Substitutions in a minibinder for a glucose-subfamily PTS IIA component

The binder covers a patch of strands, loops and short helical stretches on the PTS system IIA component (glucose subfamily) of Garciella nitratireducens, meeting it mainly with the face of a beta sheet. All structures and outcomes here are computed predictions, untested by experiment.

Target sequence: MFFSKKELLYSPLKGMIFPITQAPDEAFSQKMIGDGICIDPEDGLVVSPVNGTVTTILPSKHAIGIQTKKGNEILVHFGMDTVSLNGEGFTQRVKTGDKVKVGDLILEVNLQKIRDKVPSLITPVVITNMEGKIIRVLKEGQVNRGEEIIEIK

Starting binder, 80 residues: MKIFIQLPGPPGDDEASIKAAAEKLKERMKKFGIDVEIEFDEKTKELNPKVKDNKTGREVKHVQIVLNLNGNLILEILFD

Modelled complex:
Amino acid sequence: MFFSKKELLYSPLKGMIFPITQAPDEAFSQKMIGDGICIDPEDGLVVSPVNGTVTTILPSKHAIGIQTKKGNEILVHFGMDTVSLNGEGFTQRVKTGDKVKVGDLILEVNLQKIRDKVPSLITPVVITNMEGKIIRVLKEGQVNRGEEIIEIK
Amino acid sequence: MKIFIQLPGPPGDDEASIKAAAEKLKERMKKFGIDVEIEFDEKTKELNPKVKDNKTGREVKHVQIVLNLNGNLILEILFD
Repeated sequence: MFFSKKELLYSPLKGMIFPITQAPDEAFSQKMIGDGICIDPEDGLVVSPVNGTVTTILPSKHAIGIQTKKGNEILVHFGMDTVSLNGEGFTQRVKTGDKVKVGDLILEVNLQKIRDKVPSLITPVVITNMEGKIIRVLKEGQVNRGEEIIEIK
Repeated sequence: MKIFIQLPGPPGDDEASIKAAAEKLKERMKKFGIDVEIEFDEKTKELNPKVKDNKTGREVKHVQIVLNLNGNLILEILFD
């Protein structure tokens, strides 16, 4: 039995969803890192977009990677140039190796503290291992945390 | 502007494996005109990159590297 490639991603944020091609950084907008979407967040509560294992947390905690049982690798990269904050404004709520479910809190971001220190809070949510895959974007406009946003096929 | 790279990391934690992975990263980054040196802290098992953009002379604003649970190196560089 096989529906083996299909998998849903759920919004990790509340905010406005945009195509990845409109990301305000070429590394994301040219899909150099992967395919997905952007979210312009309303608040700093970040939840897991998938059921999986936390595989990656960058040292300044602005980016978290989660791998699903089907092997899809999902990166949530909060904001633009946020590596420059050296962790200021970011509180990780998980650690590498943790198992997470959709909607589990993974990161808290103090938007008021960081908003004026970076060029954008727009947050790419991308699949980093697109080989042999395509995505279908399921949402436009406003999303809430936990709403279906992408089907990986 | 940033560069975000994911590539296979060292298969083990011995010095030879780490040096080989560091050399592959240096080689990959030379194609972008970027000179990367990797320092390995034996005590903490951390990789500490030093990055210079020789092609454009851009100043590196920030750099981070991590070895993730899948054994991949993740490198993020932010330029001025």

Each mutant is made from the incumbent, the best design so far, and compared with it. Residues belong to the binder unless marked as the target's.

1. Q: Lys2 rests on target Phe28, His62 lies against target Val83 and Ser84, and Asp80 has no lasting contact. If we introduce Lys2His, His62Ala and Asp80Gln, should we expect improvement? A: Yes, improvement is expected, and all three carry forward into the new incumbent. His2 hydrogen-bonds to target Asp25, Ala62 keeps the same partners, and Gln80 stays free. Lys61 now reaches target Ser84. The new bond or reduced bulk at 62 may help, but neither is isolated.

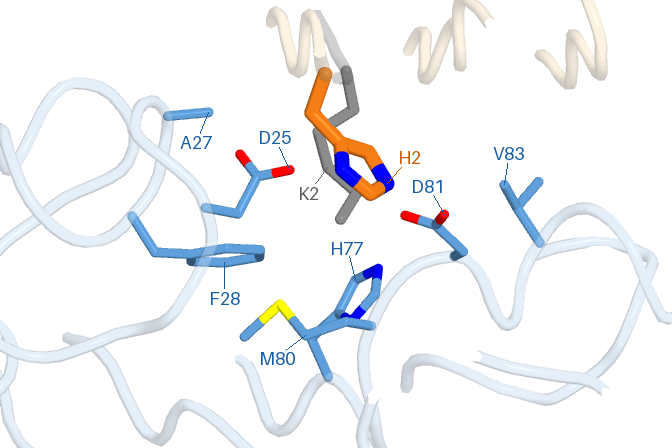
Lys2His near target Asp25, Ala27 and Phe28, with the old side chain gray, the new one orange and target residues blue. Only one of the repeated predictions is pictured each time, with dashes for its possible hydrogen bonds; the discussion ignores those that don't recur across predictions.

2. Q: Gln6 hydrogen-bonds to target Glu73, Leu69 pairs its backbone with target Thr55, and Glu76 hydrogen-bonds to target His62 and His77. Is complex formation favoured or disfavoured by Gln6Met, Leu69Arg and Glu76Lys? A: Strongly disfavoured, in the prediction. No reliable complex emerges. Lysine cannot accept hydrogen bonds from the histidines as a carboxylate can, which is one plausible cause.

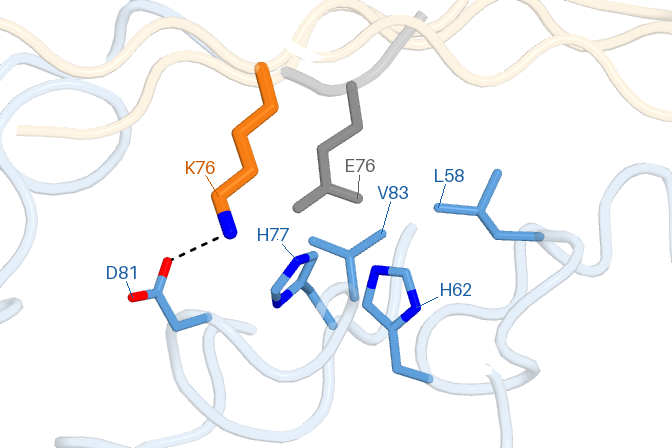
Glu76Lys beside target His62, His77 and Val83.

3. Q: Asn68 hydrogen-bonds to target Thr56, next to Leu69's backbone bond with target Thr55. Can I order Asn68Asp with Leu69Pro without worrying about losing binding? A: No, predicted binding drops sharply, and the binder's placement becomes uncertain. Proline lacks a backbone NH and restricts the chain, so it may disrupt that pairing.

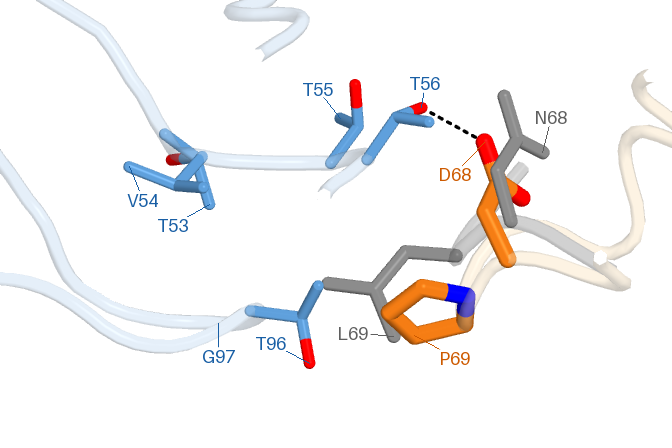
Leu69Pro and Asn68Asp near target Thr55, Thr56 and Thr96.

4. Q: Phe4 sits against target Ile33 and Leu75, Leu69 against target Thr55, and Leu78 against target Asp81 and Val83. Which way do Phe4Asp, Leu69Arg and Leu78Asn shift predicted affinity? A: Steeply downward, with no trustworthy binding arrangement. Three hydrophobic side chains turn polar, and burying aspartate among nonpolar groups is probably especially costly.

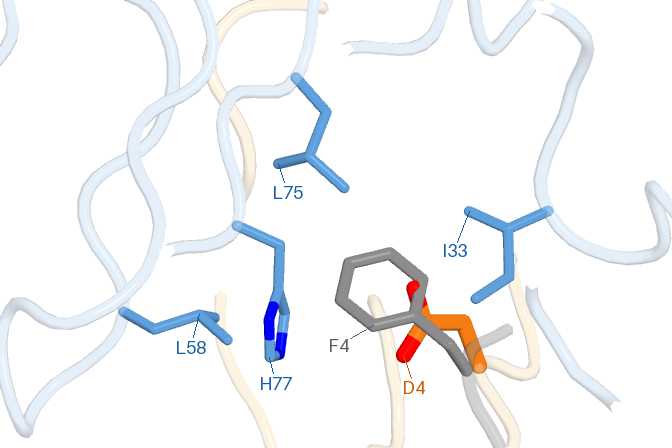
Phe4Asp laid onto the earlier design's pose, among target Ile33, Leu58, Leu75 and His77.

5. Q: Gln6 bonds to target Glu73, Glu76 bridges target His62 and His77, and Leu78 touches target Asp81 and Val83. Should we expect Gln6Arg, Glu76Asp and Leu78Tyr to improve the binder? A: No, expect a large decline. Arg6 forms a salt bridge with target Glu73 and Tyr78 keeps leucine's partners, but Asp76 bonds only to target His62. Aspartate seems too short to span both histidines, and new salt bridges, including Arg58 to target Glu26, do not rescue the mutant.

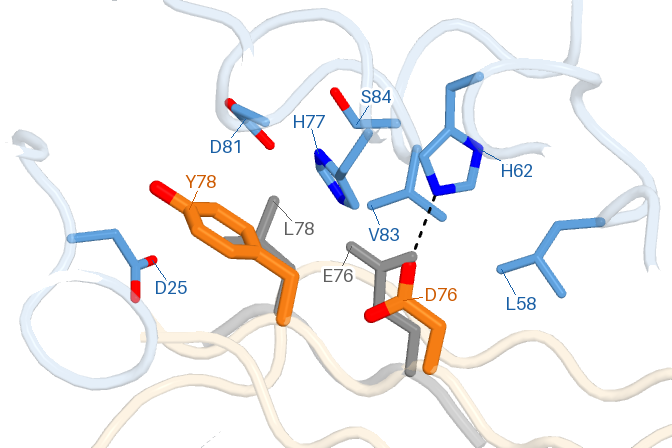
Glu76Asp and Leu78Tyr near target His62, His77, Asp81 and Val83.

6. Q: Phe4 touches target Ile33 and Leu75, Asn70 hydrogen-bonds to target Gln67, and Leu78 meets target Asp81 and Val83. Do Phe4Val, Asn70Lys and Leu78Tyr favour the complex? A: The model strongly disfavours it. Val4 no longer reaches target Leu75, Lys70 touches target Thr55 and Gln67 without a hydrogen bond, and Tyr78 retains the old contacts. Poorer filling at 4 and the lost bond may both contribute.

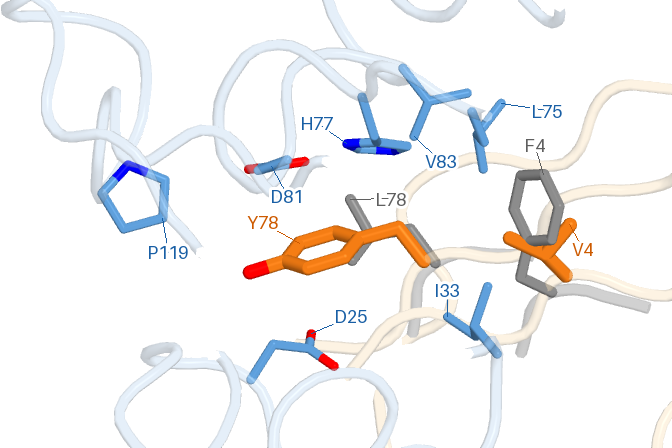
Leu78Tyr and Phe4Val with target Ile33, Leu75, Asp81 and Val83.

7. Q: Met1 has no regular partner, Lys61 touches target Ser84, and Glu76 bonds to target His62 and His77. Can I order Met1Asn, Lys61Leu and Glu76Val and expect to keep binding? A: No, a severe loss is predicted, and the complex cannot be placed with confidence. Valine offers the histidines no hydrogen-bonding group, making it the likeliest suspect.

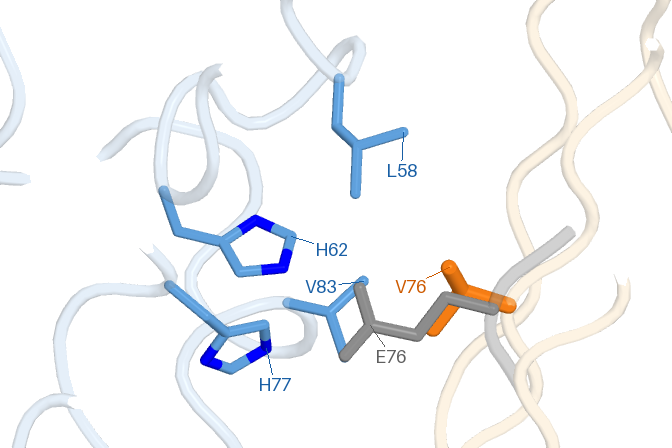
Glu76Val facing target Leu58, His62, His77 and Val83.

8. Q: His2 bonds to target Asp25, Glu76 to target His62 and His77, and Leu78 rests on target Asp81 and Val83. Predict the direction in which His2Lys, Glu76Asp and Leu78Ile shift affinity. A: Far downward, by the model, which finds no dependable pose. Charge is preserved at 76 and hydrophobicity at 78, suggesting that reach and shape matter too, though undoing His2 may share the blame.

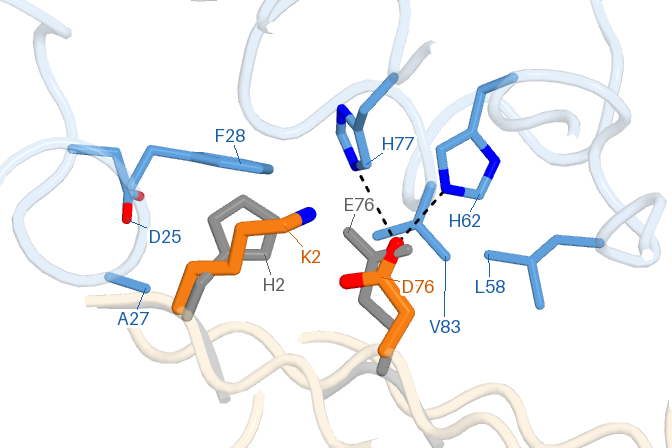
His2Lys and Glu76Asp with target Asp25, Phe28, His62 and His77.

9. Q: Ala62 lies against target Val83 and Ser84, and Asn68 bonds to target Thr56. If we introduce Ala62Leu and Asn68Tyr, should the binder improve? A: No, expect a steep decline, with no convincing complex. Both side chains grow and may crowd the interface, while tyrosine is unlikely to reproduce asparagine's short-range bond.

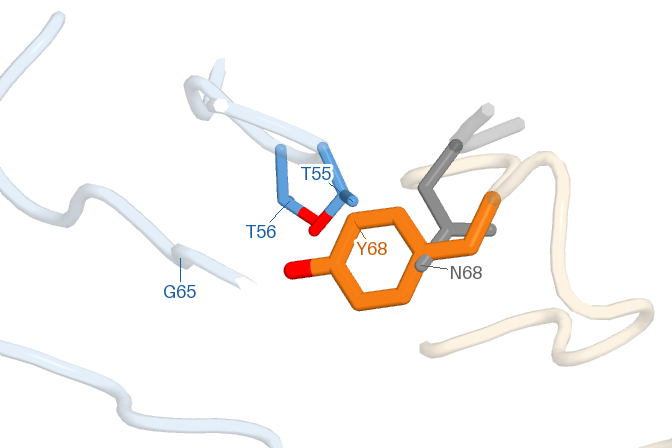
Asn68Tyr laid onto the earlier design's pose, beside target Thr55 and Thr56.

10. Q: Phe4 contacts target Ile33 and Leu75, Ala62 target Val83 and Ser84, and Glu76 target His62 and His77. Is complex formation favoured by Phe4Leu, Ala62Val and Glu76Arg? A: It is predicted to be heavily disfavoured, and the binding geometry is unresolved. Arginine, like lysine, reverses the charge facing the histidines, which could outweigh the two milder substitutions.

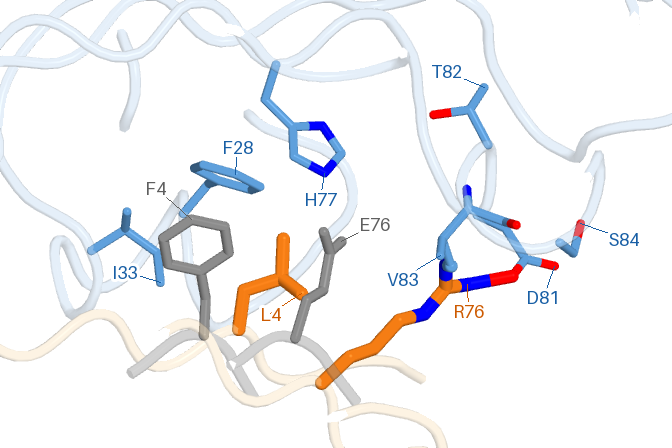
Phe4Leu and Glu76Arg with target Phe28, Ile33, His77 and Val83.

11. Q: Gln64 hydrogen-bonds to the side chain and backbone of target Ser60 and touches target Pro59 and Val83, while Ile74 only grazes target Thr56 and Leu58. Can I order Gln64Glu and Ile74Leu without worrying about binding? A: Yes, predicted binding improves, and both carry forward into the new incumbent. Glu64 keeps glutamine's contacts, and Leu74 settles against target Thr56 and Leu75. Phe4 gains target Phe28, Ile5 gains target Met32, and Gln6 bonds to target Thr128. Leucine's different branching may seat the sheet better, or the carboxylate may accept stronger hydrogen bonds; the mutant cannot separate these effects.

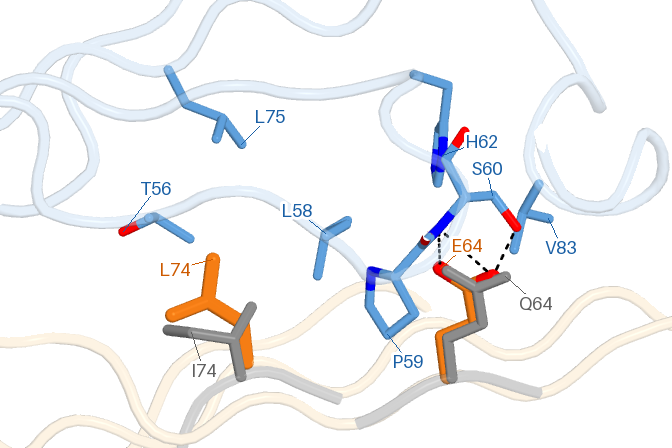
Gln64Glu and Ile74Leu with target Thr56, Pro59, Ser60 and Leu75.

12. Q: Phe4 now contacts target Phe28, Ile33, Leu58, Leu75 and His77, Phe32 touches target Met32, and Asn72 brushes target Glu73. Which way do Phe4Ile, Phe32Leu and Asn72Thr shift affinity? A: Neither way; predicted affinity is about unchanged, and the incumbent stays. Ile4 keeps only target Phe28 and Ile33, while Leu32 and Thr72 make no lasting contact. New packing of Leu74 against target Leu58 and Glu76 against target His77 may compensate. An aromatic ring at 4 appears dispensable here.

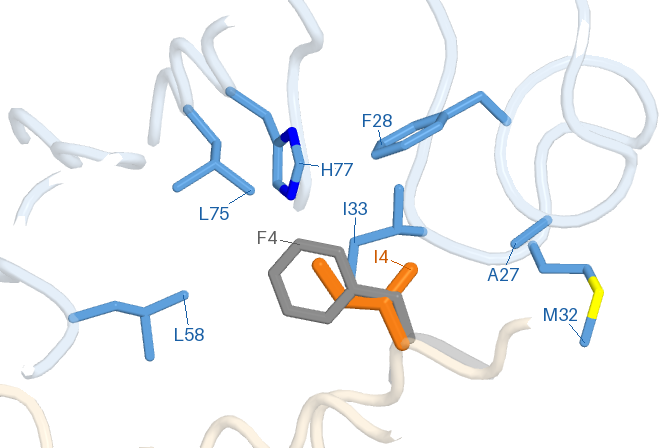
Phe4Ile near target Phe28, Ile33, Leu58 and Leu75.

13. Q: Ile5 rests on target Met32, and Leu78 on target Asp81 and Val83. Should we expect improvement from Ile5Val and Leu78Gly? A: No, expect a large decline. Val5 loses its contact and Gly78 scarcely reaches target Val83, while His2, Phe4 and Gln6 each lose a partner. Glycine probably leaves a gap and may also loosen the strand.

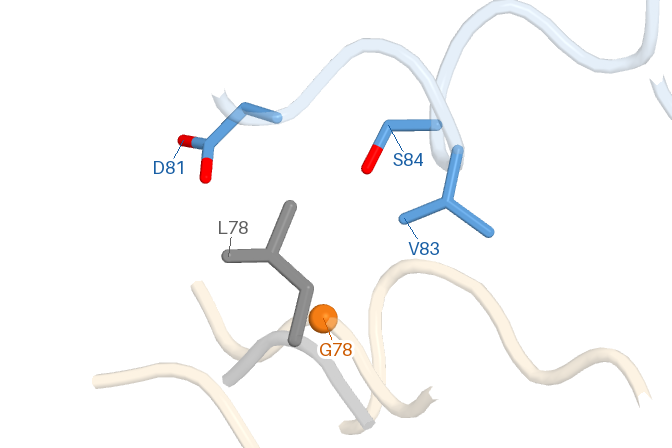
Leu78Gly beside target Asp81, Val83 and Ser84.

14. Q: Ile3 just skims target Met32, and Leu78 covers target Asp81 and Val83. Do Ile3Val and Leu78Asn favour or disfavour the complex? A: They strongly disfavour it in the model. Val3 loses touch, and the first strand sheds other contacts. Asn78 hydrogen-bonds to target Ser84 but leaves target Val83, suggesting that a polar bond is a poor trade for nonpolar packing here.

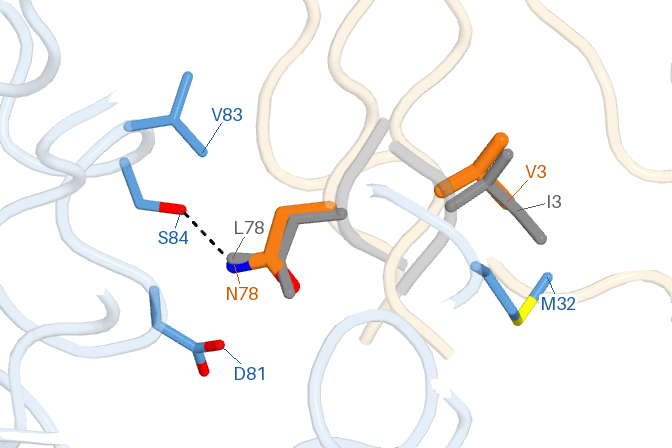
Leu78Asn and Ile3Val with target Met32, Asp81, Val83 and Ser84.

15. Q: Lys61 touches target Ser84, and Leu78 target Asp81 and Val83. Can I order Lys61Pro and Leu78Met without risking binding? A: No, binding is predicted to drop. Met78 keeps leucine's partners, but Pro61 loses its contact, as do Ile5 with target Met32 and Gln6 with target Thr128. Proline may distort the strand, so methionine's own effect is unclear.

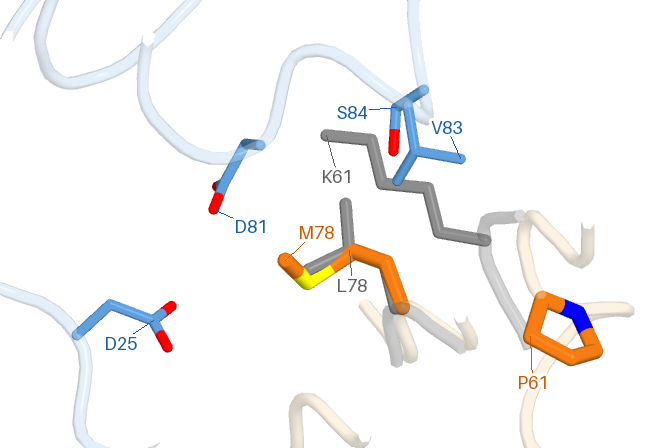
Leu78Met and Lys61Pro near target Asp81, Val83 and Ser84.

16. Q: Ile5 lies against target Met32, and Val66 against target Leu58. Predict how Ile5Asn and Val66Thr shift affinity. A: Downward; expected affinity falls. Asn5 loses its partner, and His2 and Phe4 come away from target Phe28. Thr66 still touches target Leu58, but its hydroxyl probably suits that nonpolar neighbour less well than valine's methyl does.

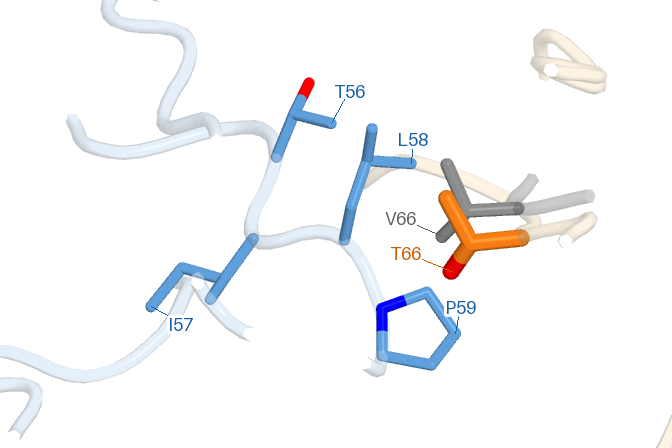
Val66Thr beside target Thr56, Leu58 and Pro59.

17. Q: Ala62 meets target Val83 and Ser84, and Glu64 hydrogen-bonds to target Ser60. If we introduce Ala62Gly and Glu64Met, should we expect improvement? A: No, expect a decline. Gly62 makes only faint contact with target Val83, and Met64 preserves the packing but loses the bonds to target Ser60. Both losses plausibly count.

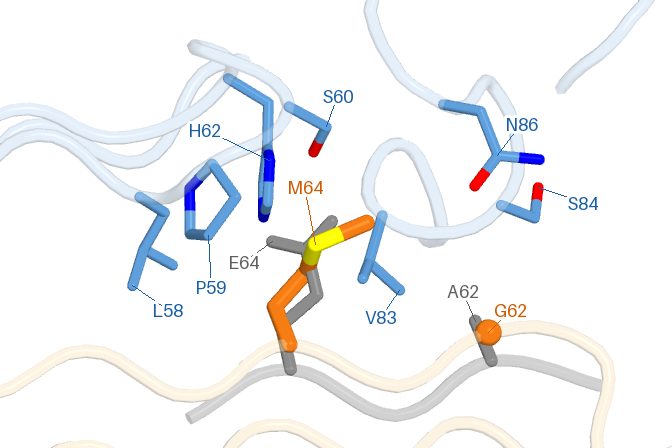
Glu64Met and Ala62Gly with target Pro59, Ser60, Val83 and Ser84.

18. Q: Ala62 sits against target Val83 and Ser84, and Asn68 bonds to target Thr56. Is complex formation favoured by Ala62Phe and Asn68Asp? A: It is strongly disfavoured in the prediction. Both new residues keep the old contacts, so local contacts do not explain the result. His2, Phe4 and Ile5 each lose a partner, perhaps because the bulky ring shifts the sheet, though the added charge could also matter.

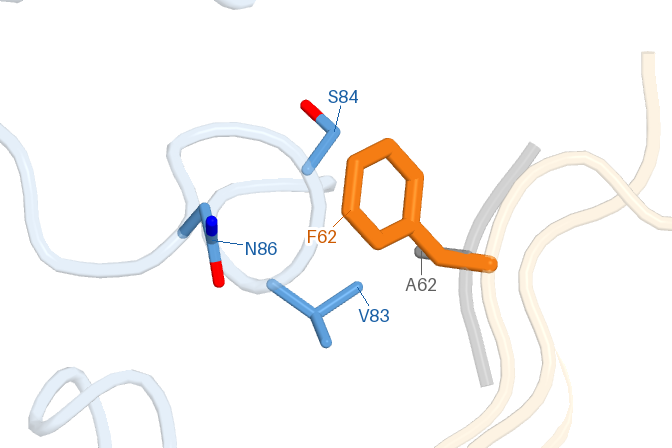
Ala62Phe beside target Val83, Ser84 and Asn86.

The best design overall is mutant 11, carrying Lys2His, His62Ala, Gln64Glu, Ile74Leu and Asp80Gln. It is predicted to be far better than the start, with a confidently modelled interface.

Final binder: MHIFIQLPGPPGDDEASIKAAAEKLKERMKKFGIDVEIEFDEKTKELNPKVKDNKTGREVKAVEIVLNLNGNLLLEILFQ

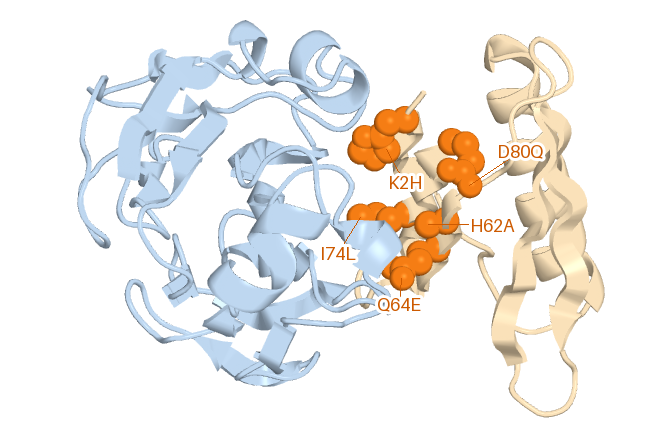
The final complex, with the target pale blue, the binder pale orange and side chains that differ from the start as orange spheres.

What does this target want? Every mutant combines substitutions, so preferences at single positions are inferences. The predictions favour glutamate at 76, long enough to bridge target His62 and His77, and leucine at 78 against target Val83. Every mutant altering either fares worse. They also favour hydrophobic residues at 4 (phenylalanine or isoleucine), 5, 66 and 74, facing target Phe28, Met32, Ile33, Leu58 and Leu75.

Around these, the favoured polar contacts are His2 with target Asp25, Gln6 with target Glu73 and Thr128, Glu64 with target Ser60, Asn68 with target Thr56, and the backbone of Leu69 with target Thr55. Alanine appears to suit position 62. The predictions argue against shortening Glu76 or removing its negative charge, against bulk or glycine at 62, against polar groups at the hydrophobic positions, and against proline at 61 or 69.